Nanobody variants against a Natrialbaceae DUF7344 domain-containing protein

This site on a DUF7344 domain-containing protein from Natrialbaceae posed a problem of polar recognition. Its loops and strands were rich in carboxylates and amides, which are costly to take out of water unless a binder supplies new partners, and hydrophobic side chains were scattered among them.

Target sequence: MVFRCIWDMLDEIMAALANGHRRQLLVALLEHNPQEAVQTPEGVRVDGEQLANLQVEMYHNHLPRLEEAGFITWDREQHVVERGPQFEQIKPVLEVFEENANELPVDWP

Starting nanobody: QLQLVESGGGLVQAGGSMRLSCAASRNLDDYSMGWHRQAPGKQRELVAKTLRDRIVYADSVKGRFTISRDNTKNTVYLQMNSLKVEDTAVYYCAALDKKTPEKYWGQGTQVTVSS

This is the structural model for those sequences.
Amino acid sequence: MVFRCIWDMLDEIMAALANGHRRQLLVALLEHNPQEAVQTPEGVRVDGEQLANLQVEMYHNHLPRLEEAGFITWDREQHVVERGPQFEQIKPVLEVFEENANELPVDWP
Amino acid sequence: QLQLVESGGGLVQAGGSMRLSCAASRNLDDYSMGWHRQAPGKQRELVAKTLRDRIVYADSVKGRFTISRDNTKNTVYLQMNSLKVEDTAVYYCAALDKKTPEKYWGQGTQVTVSS
């Protein structure tokens, strides 16, 4: 029998949430599945160098981390992410935060 | 530079069908082509995306919408069946080069589904 301890799953959930780009993607997936792997949000100006840096950070850090934890699956060729096999584990946590967003720091998600 | 022009939008009754077209100014072989939509007061969202034989659909449109492409005409299509009021949005054609992070967008075409 090999089970993840309940503390290990919560630790992985909190680790996933410890970065703004990961939070934004996970909340987007809560609302609409699938998502583009790298998004340029409307209303936020990002020049070409900043966009390229974001894409490198997403592709080499954030997306691999979320995929390893099972929260997403990632089609690298199509640049698309979908909810992963463990998304149902982080979903209730995301919902609690979204339902209480007014009580969270202003930079939530 | 790639230019994209959408057409085919308009008013349709719920349960109806509509086909959107996206004409491109050059060959599409190296592009991931897709459709996005933006409803009033909402963020733009992915509807469908295709690269070669691989196709991805948003959960909200699976079984109702079909993306296709005709590379001889440099055109991408979105066939929308069983339309619902919640499908009302501006639909945008998009292209993403496999090699660079840049996206190319069309001007958008309005689709309005009445009950």
């Amino acid at each position: 029998m090999v089970f993840r301890c309940i503390w290990d799953m919560l630790d992985e959930i909190m680790a996933a949430l410890a970065n703004g780009h990961r939070r934004q993607l996970l909340v987007a997936l809560l609302e609409h599945n699938p998502q583009e792997a790298v998004q340029t949000p409307e209303g936020v100006r990002v020049d070409g160098e900043q966009l390229a840096n974001l894409q490198v950070e997403m592709y080499h850090n954030h997306l691999p981390r979320l995929e390893e934890a099972g929260f997403i699956t990632w089609d690298r060729e199509q640049h698309v992410v979908e909810r992963g096999p463990q998304f149902e584990q982080i979903k209730p946590v995301l919902e609690v935060f979204e339902e209480n967003a007014n009580e969270l720091p202003v930079d939530w998600p | 530079q790639l230019q994209l022009v959408e057409s085919g939008g308009g008013l349709v009754q719920a349960g109806g069908s509509m086909r959107l077209s996206c004409a491109a100014s050059r060959n599409l072989d190296d592009y991931s082509m897709g459709w996005h939509r933006q409803a009033p007061g909402k963020q733009r969202e992915l509807v469908a995306k295709t690269l070669r034989d691989r196709i991805v659909y948003a959960d909200s449109v699976k079984g109702r919408f079909t993306i296709s492409r005709d590379n001889t005409k440099n055109t991408v299509y979105l066939q929308m069946n069983s339309l619902k009021v919640e499908d009302t949005a501006v639909y945008y054609c998009a292209a993403l080069d496999k090699k660079t992070p840049e996206k190319y967008w069309g001007q958008g075409t309005q689709v309005t589904v009445s009950s």

Every structure here was predicted, and every binding outcome was inferred from those structures without measurement. Residues are numbered sequentially along each chain, not by an antibody scheme. Each candidate was made by mutating the incumbent, the best binder so far, and was compared with it.

1. T50L was expected to weaken the complex. Binder Thr50, in CDR2, had only grazed target Gln78, and the leucine variant could not be placed with confidence. So faint a contact did not explain the loss, and the starting design stayed.

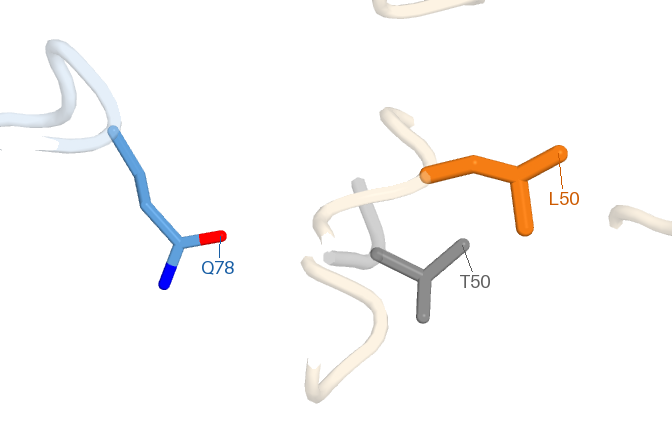
T50L beside target Gln78, with the old side chain gray, the new one orange and target residues blue. These views use one predicted model apiece and draw its polar contacts as dashes; the text goes by what most predictions agree on, which may be fewer bonds.

2. The S32N, L51I, I55A and Y57L variant was predicted to lose much affinity. Binder Ser32 in CDR1 had hydrogen-bonded to target Gln78, and binder Leu51 in CDR2 had rested against target Glu77 and Gln78. The other two positions had made only marginal contact. No reliable pose emerged, and no single mutation could be blamed.

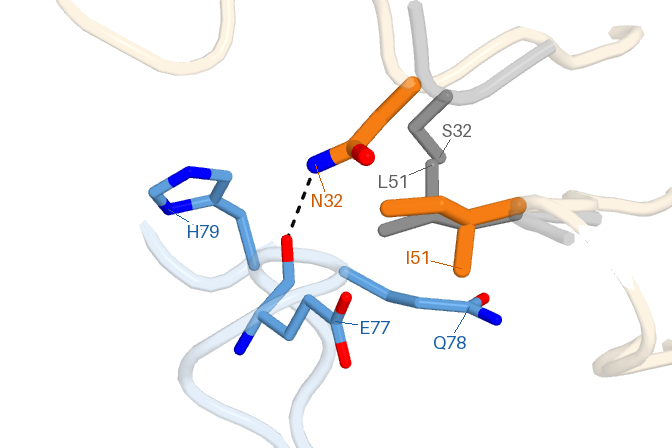
L51I and S32N with target Glu77, Gln78 and His79.

3. Binding was modelled for K103Q, which helped. In CDR3, binder Lys103 had formed a salt bridge with target Glu36, whereas glutamine merely brushed target Val38. Binder Lys49 and His36 already engaged that glutamate, so another lysine may have cost more to desolvate than it returned. K103Q was carried forward.

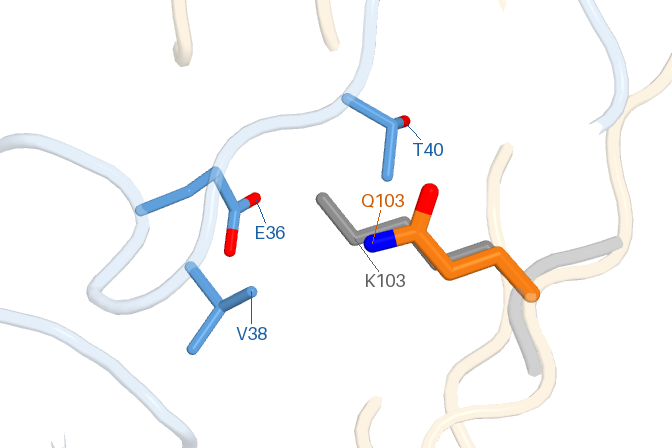
K103Q with target Glu36, Val38 and Thr40.

4. The bottom line on L96T was greatly improved predicted binding. Both side chains at this CDR3 position lay against target His79, but new contacts appeared elsewhere. Binder Ser32 packed against target Gln78, binder Thr50 made a backbone hydrogen bond to the same residue, and framework Leu46 met target Pro34. The smaller threonine may have let the nanobody settle closer. This candidate became the incumbent.

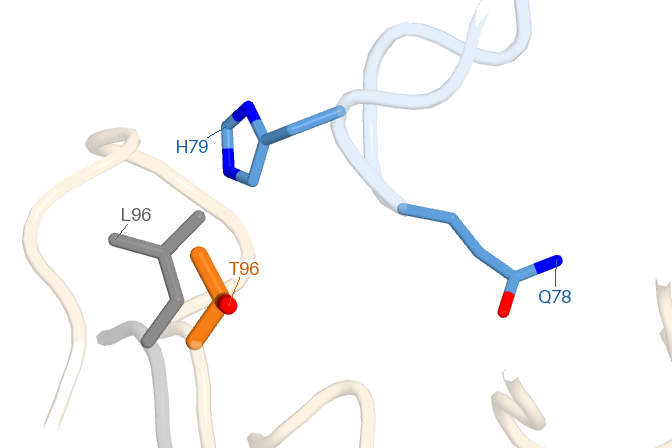
L96T with target Gln78 and His79.

5. R54L was computed to be a probable impairment. Binder Arg54 in CDR2 had formed salt bridges with target Asp75 and Glu77, while leucine only skimmed target Glu77 and Gln78. Packing contacts from binder Leu46, Val56 and Lys98 also disappeared. This acidic patch appeared to favor a positive partner, and arginine stayed.

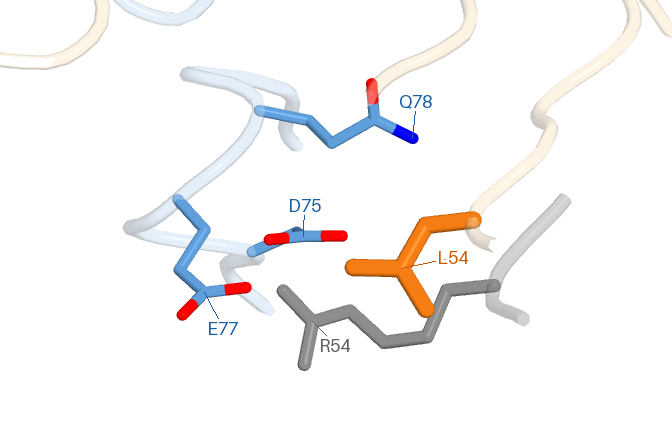
R54L with target Asp75, Glu77 and Gln78.

6. P101L on the binder left predicted binding about level with the incumbent. In CDR3, leucine kept proline's packing against target Val38, Gln55 and His79 and also reached target Leu51. It added a backbone hydrogen bond to target Gln55. However, binder Leu46 left target Pro34, and binder Gln103 lost the hydrogen bond it had by then formed with target Glu36. Gains and losses may have cancelled, and the mutation was not kept.

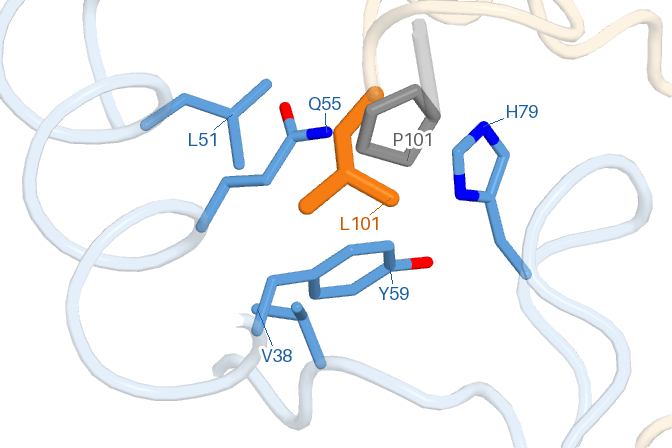
P101L with target Val38, Leu51, Gln55, Tyr59 and His79.

7. T50I, R52D, T100P and P101L together were expected to leave the complex about as strong. The binder lost the salt bridge from Arg52 to target Glu77, along with backbone hydrogen bonds from Thr50 to target Gln78 and from Thr100 to target His79. Some packing elsewhere went too, while binder Leu101 again bonded to target Gln55. The contacts did not explain why these losses were tolerated. The incumbent stood.

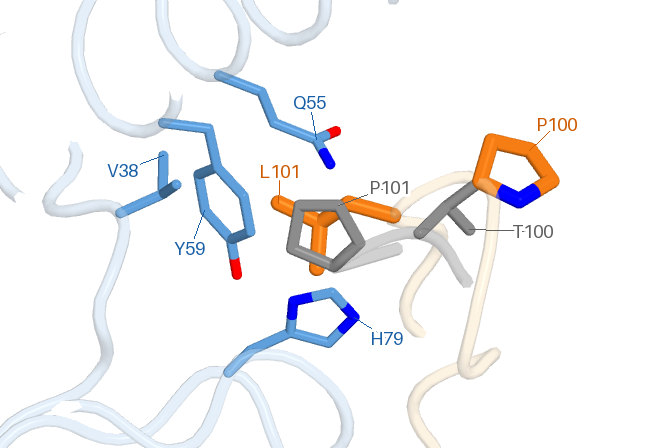
P101L and T100P with target Val38, Gln55, Tyr59 and His79.

8. The K49H, L51G, T100S and Q103K variant was predicted to lose affinity sharply, and it had no dependable pose. Binder Lys49 in CDR2 had paired with target Glu36, bonded to the backbone of target Gln78 and lain against target Val80. A shorter, mostly neutral histidine would struggle to do all this, and glycine removed the side chain of binder Leu51. The set also reversed the favorable K103Q, leaving several possible causes.

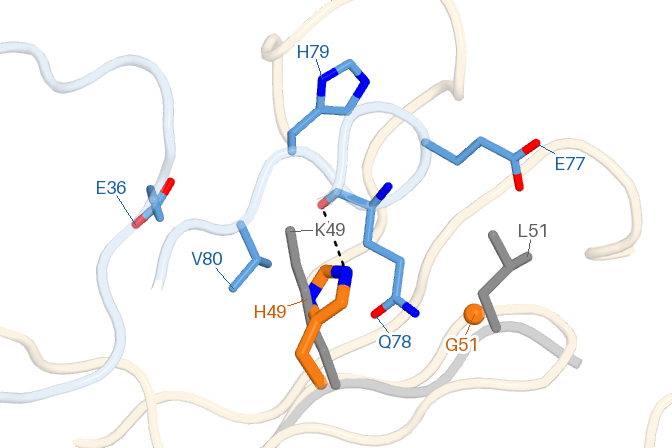
K49H and L51G with target Glu36, Glu77, Gln78, His79 and Val80.

9. Binding was computed for T100L, which neither helped nor hurt appreciably. This CDR3 position hydrogen-bonded to target His79 through the backbone both before and after, which probably explained why the side chain mattered little. Threonine was retained.

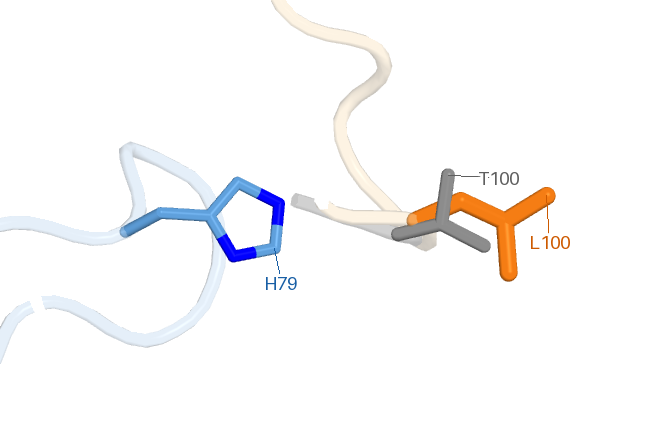
T100L with target His79.

10. The bottom line on Y57N was essentially unaffected predicted binding. Binder Tyr57 in CDR2 had lightly touched target Asn33 and Pro34, and asparagine still grazed the proline. The aromatic ring seemed to contribute little, and the incumbent was unchanged.

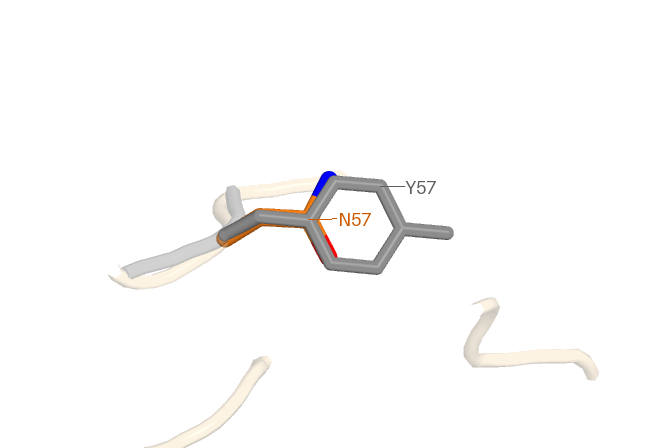
Y57N, with no target residue close enough to be drawn.

11. V56R was modelled as a probable impairment, and a large one. Binder Val56 in CDR2 had nestled against target Pro34, Val80 and Glu82. Arginine traded that packing for salt bridges with target Asp75 and Glu82. Target Gln78 gained a backbone hydrogen bond from binder Arg54 but lost its hydrogen bonds with binder Ser32, Thr50 and Leu51. The long side chain apparently disturbed the fit by more than its charge could repay.

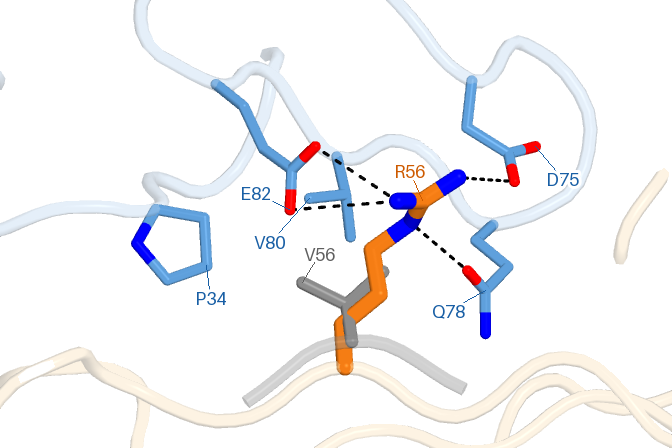
V56R with target Pro34, Asp75, Gln78, Val80 and Glu82.

12. K99R on the binder left computed binding roughly flat. Binder Lys99 in CDR3 had scarcely reached target His79, and arginine made only glancing contact with target Gln55 and His79. Neither cation found an acidic partner on the target, and the mutation was dropped.

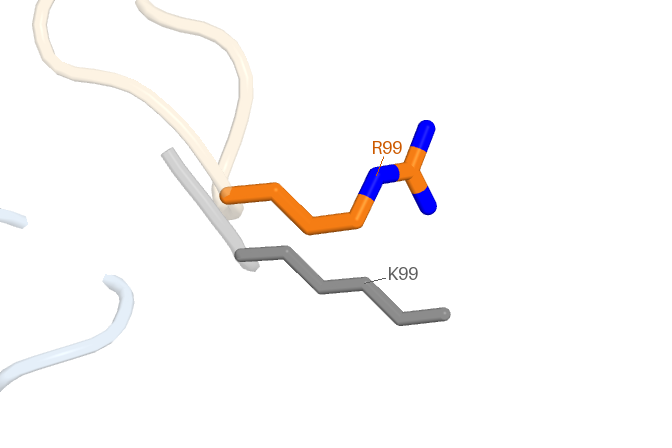
K99R, with no target residue near enough to show.

13. I55V was expected to leave the strength of the complex about unchanged. Binder Ile55 in CDR2 had just brushed target Gln78, and the shorter valine made no lasting contact. There was apparently little to lose, and the incumbent remained.

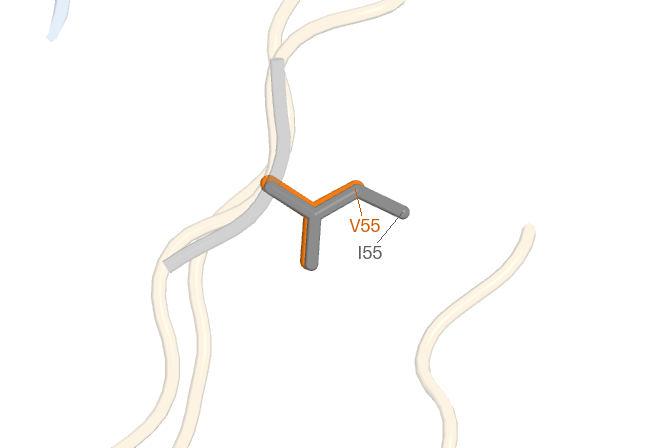
I55V, with no target residue within drawing range.

14. The K99I variant was predicted to keep about the incumbent's affinity. A faint contact with target His79 gave way to a backbone hydrogen bond with target Gln55. The binder seemed not to need a positive charge here, but the new bond brought no clear benefit, and isoleucine was not adopted.

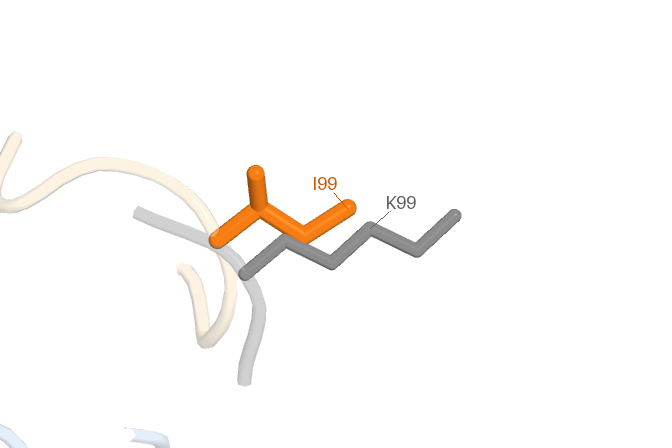
K99I, with no target residue close enough to appear.

15. Binding was modelled for I55T, K99E, P101L and Q103A, which together helped. Binder Glu99 and Leu101 both made backbone hydrogen bonds to target Gln55, and the leucine extended its packing to target Leu51 in the same helical region. Binder Thr55 remained marginal at target Gln78, while binder Ala103 gave up the hydrogen bond to target Glu36. A better fit of CDR3 against the helix was plausible, but P101L alone had been neutral, so no single mutation earned the credit. All four were carried forward.

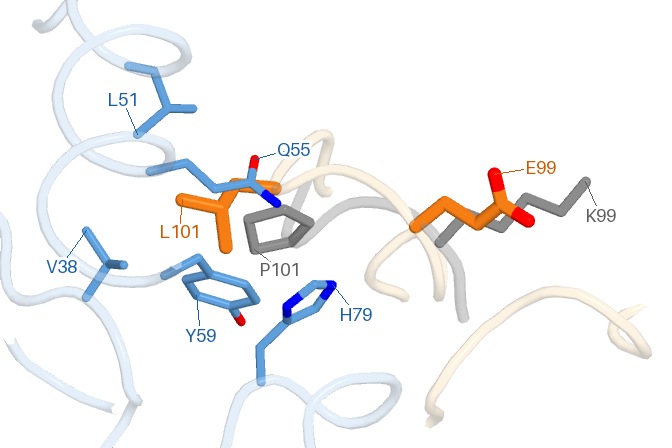
P101L and K99E with target Val38, Leu51, Gln55, Tyr59 and His79.

16. The bottom line on T50I, V56K, T96R and E99Q was far poorer predicted binding, with no trustworthy pose. Long cations replaced binder Val56, which had sat against target Pro34, Val80 and Glu82, and binder Thr96, which had sat against target His79. Crowding would fit the earlier results at both positions, although neither mutation was isolated. The other two positions had supplied backbone hydrogen bonds.

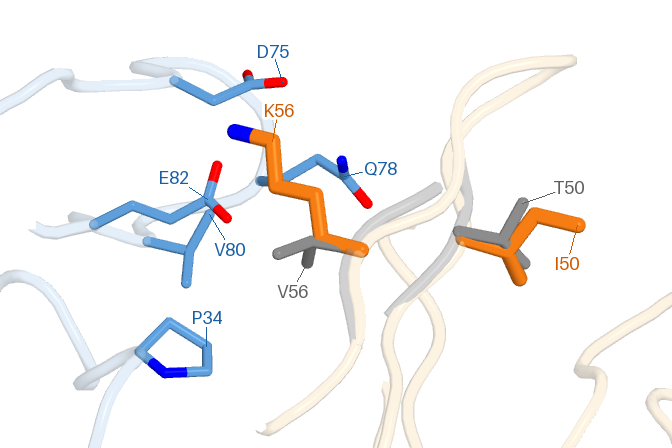
V56K and T50I, laid onto the earlier design's pose, with target Pro34, Asp75, Gln78, Val80 and Glu82.

17. S32T, K49H, R54N and E99T were computed to be a probable severe impairment, and the variant's placement was uncertain. The set removed binder Lys49 and Arg54, the salt-bridge partners of target Glu36, Asp75 and Glu77. It also altered residues that had bonded to target Gln78 and Gln55. Lost charge pairing was a likely contributor, in line with R54L.

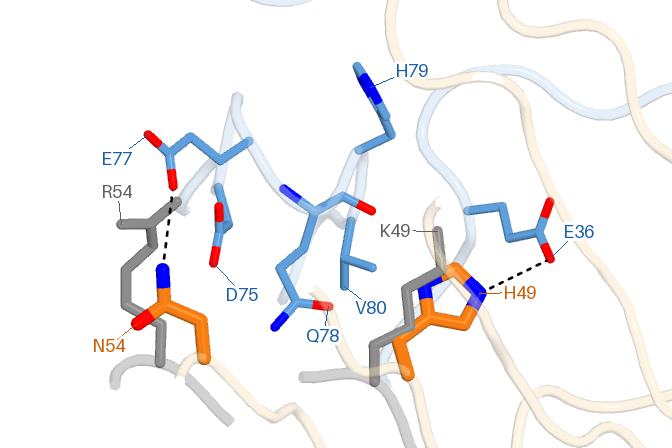
K49H and R54N with target Glu36, Asp75, Glu77, Gln78, His79 and Val80.

18. T50I, R52D, D53E and V56L on the binder brought predicted binding down. Binder Leu56 reached target Pro34 and Val80 but no longer Glu82, and binder positions 52 and 53 had no stable contact before or after. Binder Ile50 and Leu51 lacked the earlier backbone bonds to target Gln78, and binder Ser32 and Thr96 lost packing. New contacts from binder Glu45 and Arg54 evidently did not compensate. Extra bulk at position 56, or more negative charge near an acidic target, may have been responsible.

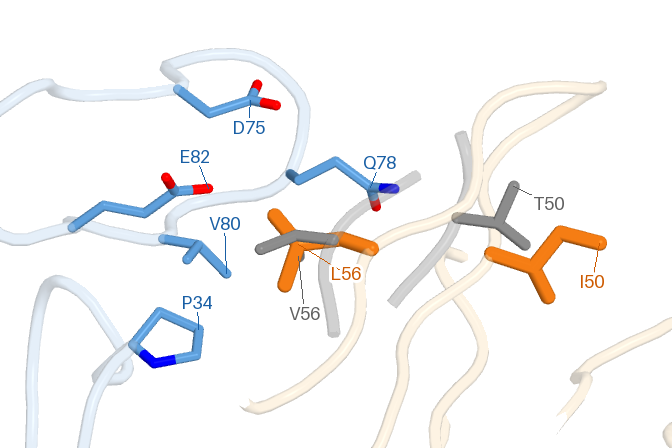
V56L and T50I with target Pro34, Asp75, Gln78, Val80 and Glu82.

19. T50I alone was expected to leave the complex about as stable. Isoleucine preserved the backbone hydrogen bond to target Gln78, binder Arg54 added another, and binder Arg44 packed against target Glu42. The contrast with T50L suggested a preference for beta-branched side chains, though the two were tried in different backgrounds. The incumbent was kept.

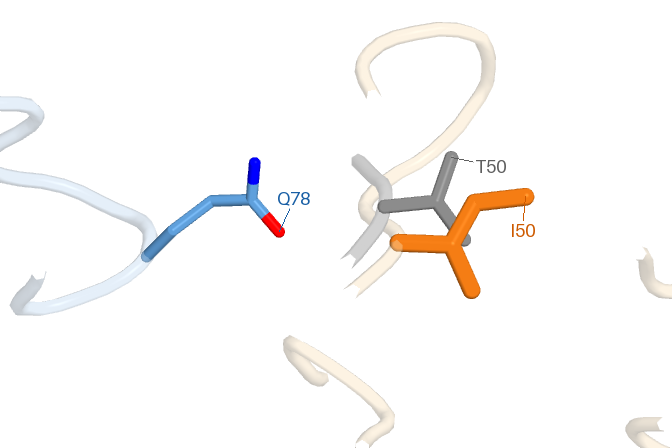
T50I with target Gln78.

The best design overall was candidate 15, which was predicted to bind far better than the start and had a confidently modelled interface. Relative to the start, it carried I55T, L96T, K99E, P101L and K103A.

Final nanobody: QLQLVESGGGLVQAGGSMRLSCAASRNLDDYSMGWHRQAPGKQRELVAKTLRDRTVYADSVKGRFTISRDNTKNTVYLQMNSLKVEDTAVYYCAATDKETLEAYWGQGTQVTVSS

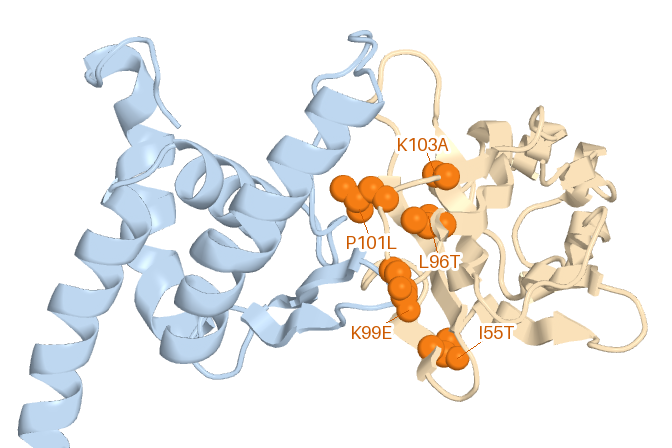
The whole final complex, with the target pale blue, the binder pale orange and the side chains that differ from the start as orange spheres.

The predictions favored a binder that held target Gln78 and His79 closely, largely through backbone hydrogen bonds. Binder Ser32, Thr50 and Leu51 gathered around the glutamine, and binder Thr96, Asp97, Thr100 and Leu101 around the histidine. Positive side chains were favored at binder position 54, facing target Asp75 and Glu77, and probably at 49, facing target Glu36, although the latter was never mutated alone. Framework His36, Gln38 and Asp59 added hydrogen bonds to target Glu36, Glu42 and Asn33, respectively, and were never varied.

The predictions also favored compact side chains on the binder: valine at 56, threonine at 96, and threonine or isoleucine at 50. Binder Thr55, Glu99, Leu101 and Ala103 were favored as a set, while single mutations at 55, 57, 99, 100 and 101 made little difference. The changes to avoid in the binder were long cations at 56, bulk at 96, leucine at 50, lysine at 103 and loss of Arg54. Even on this acidic surface, extra salt bridges were not predicted to pay when they came at the expense of close packing and the hydrogen bonds around target Gln78.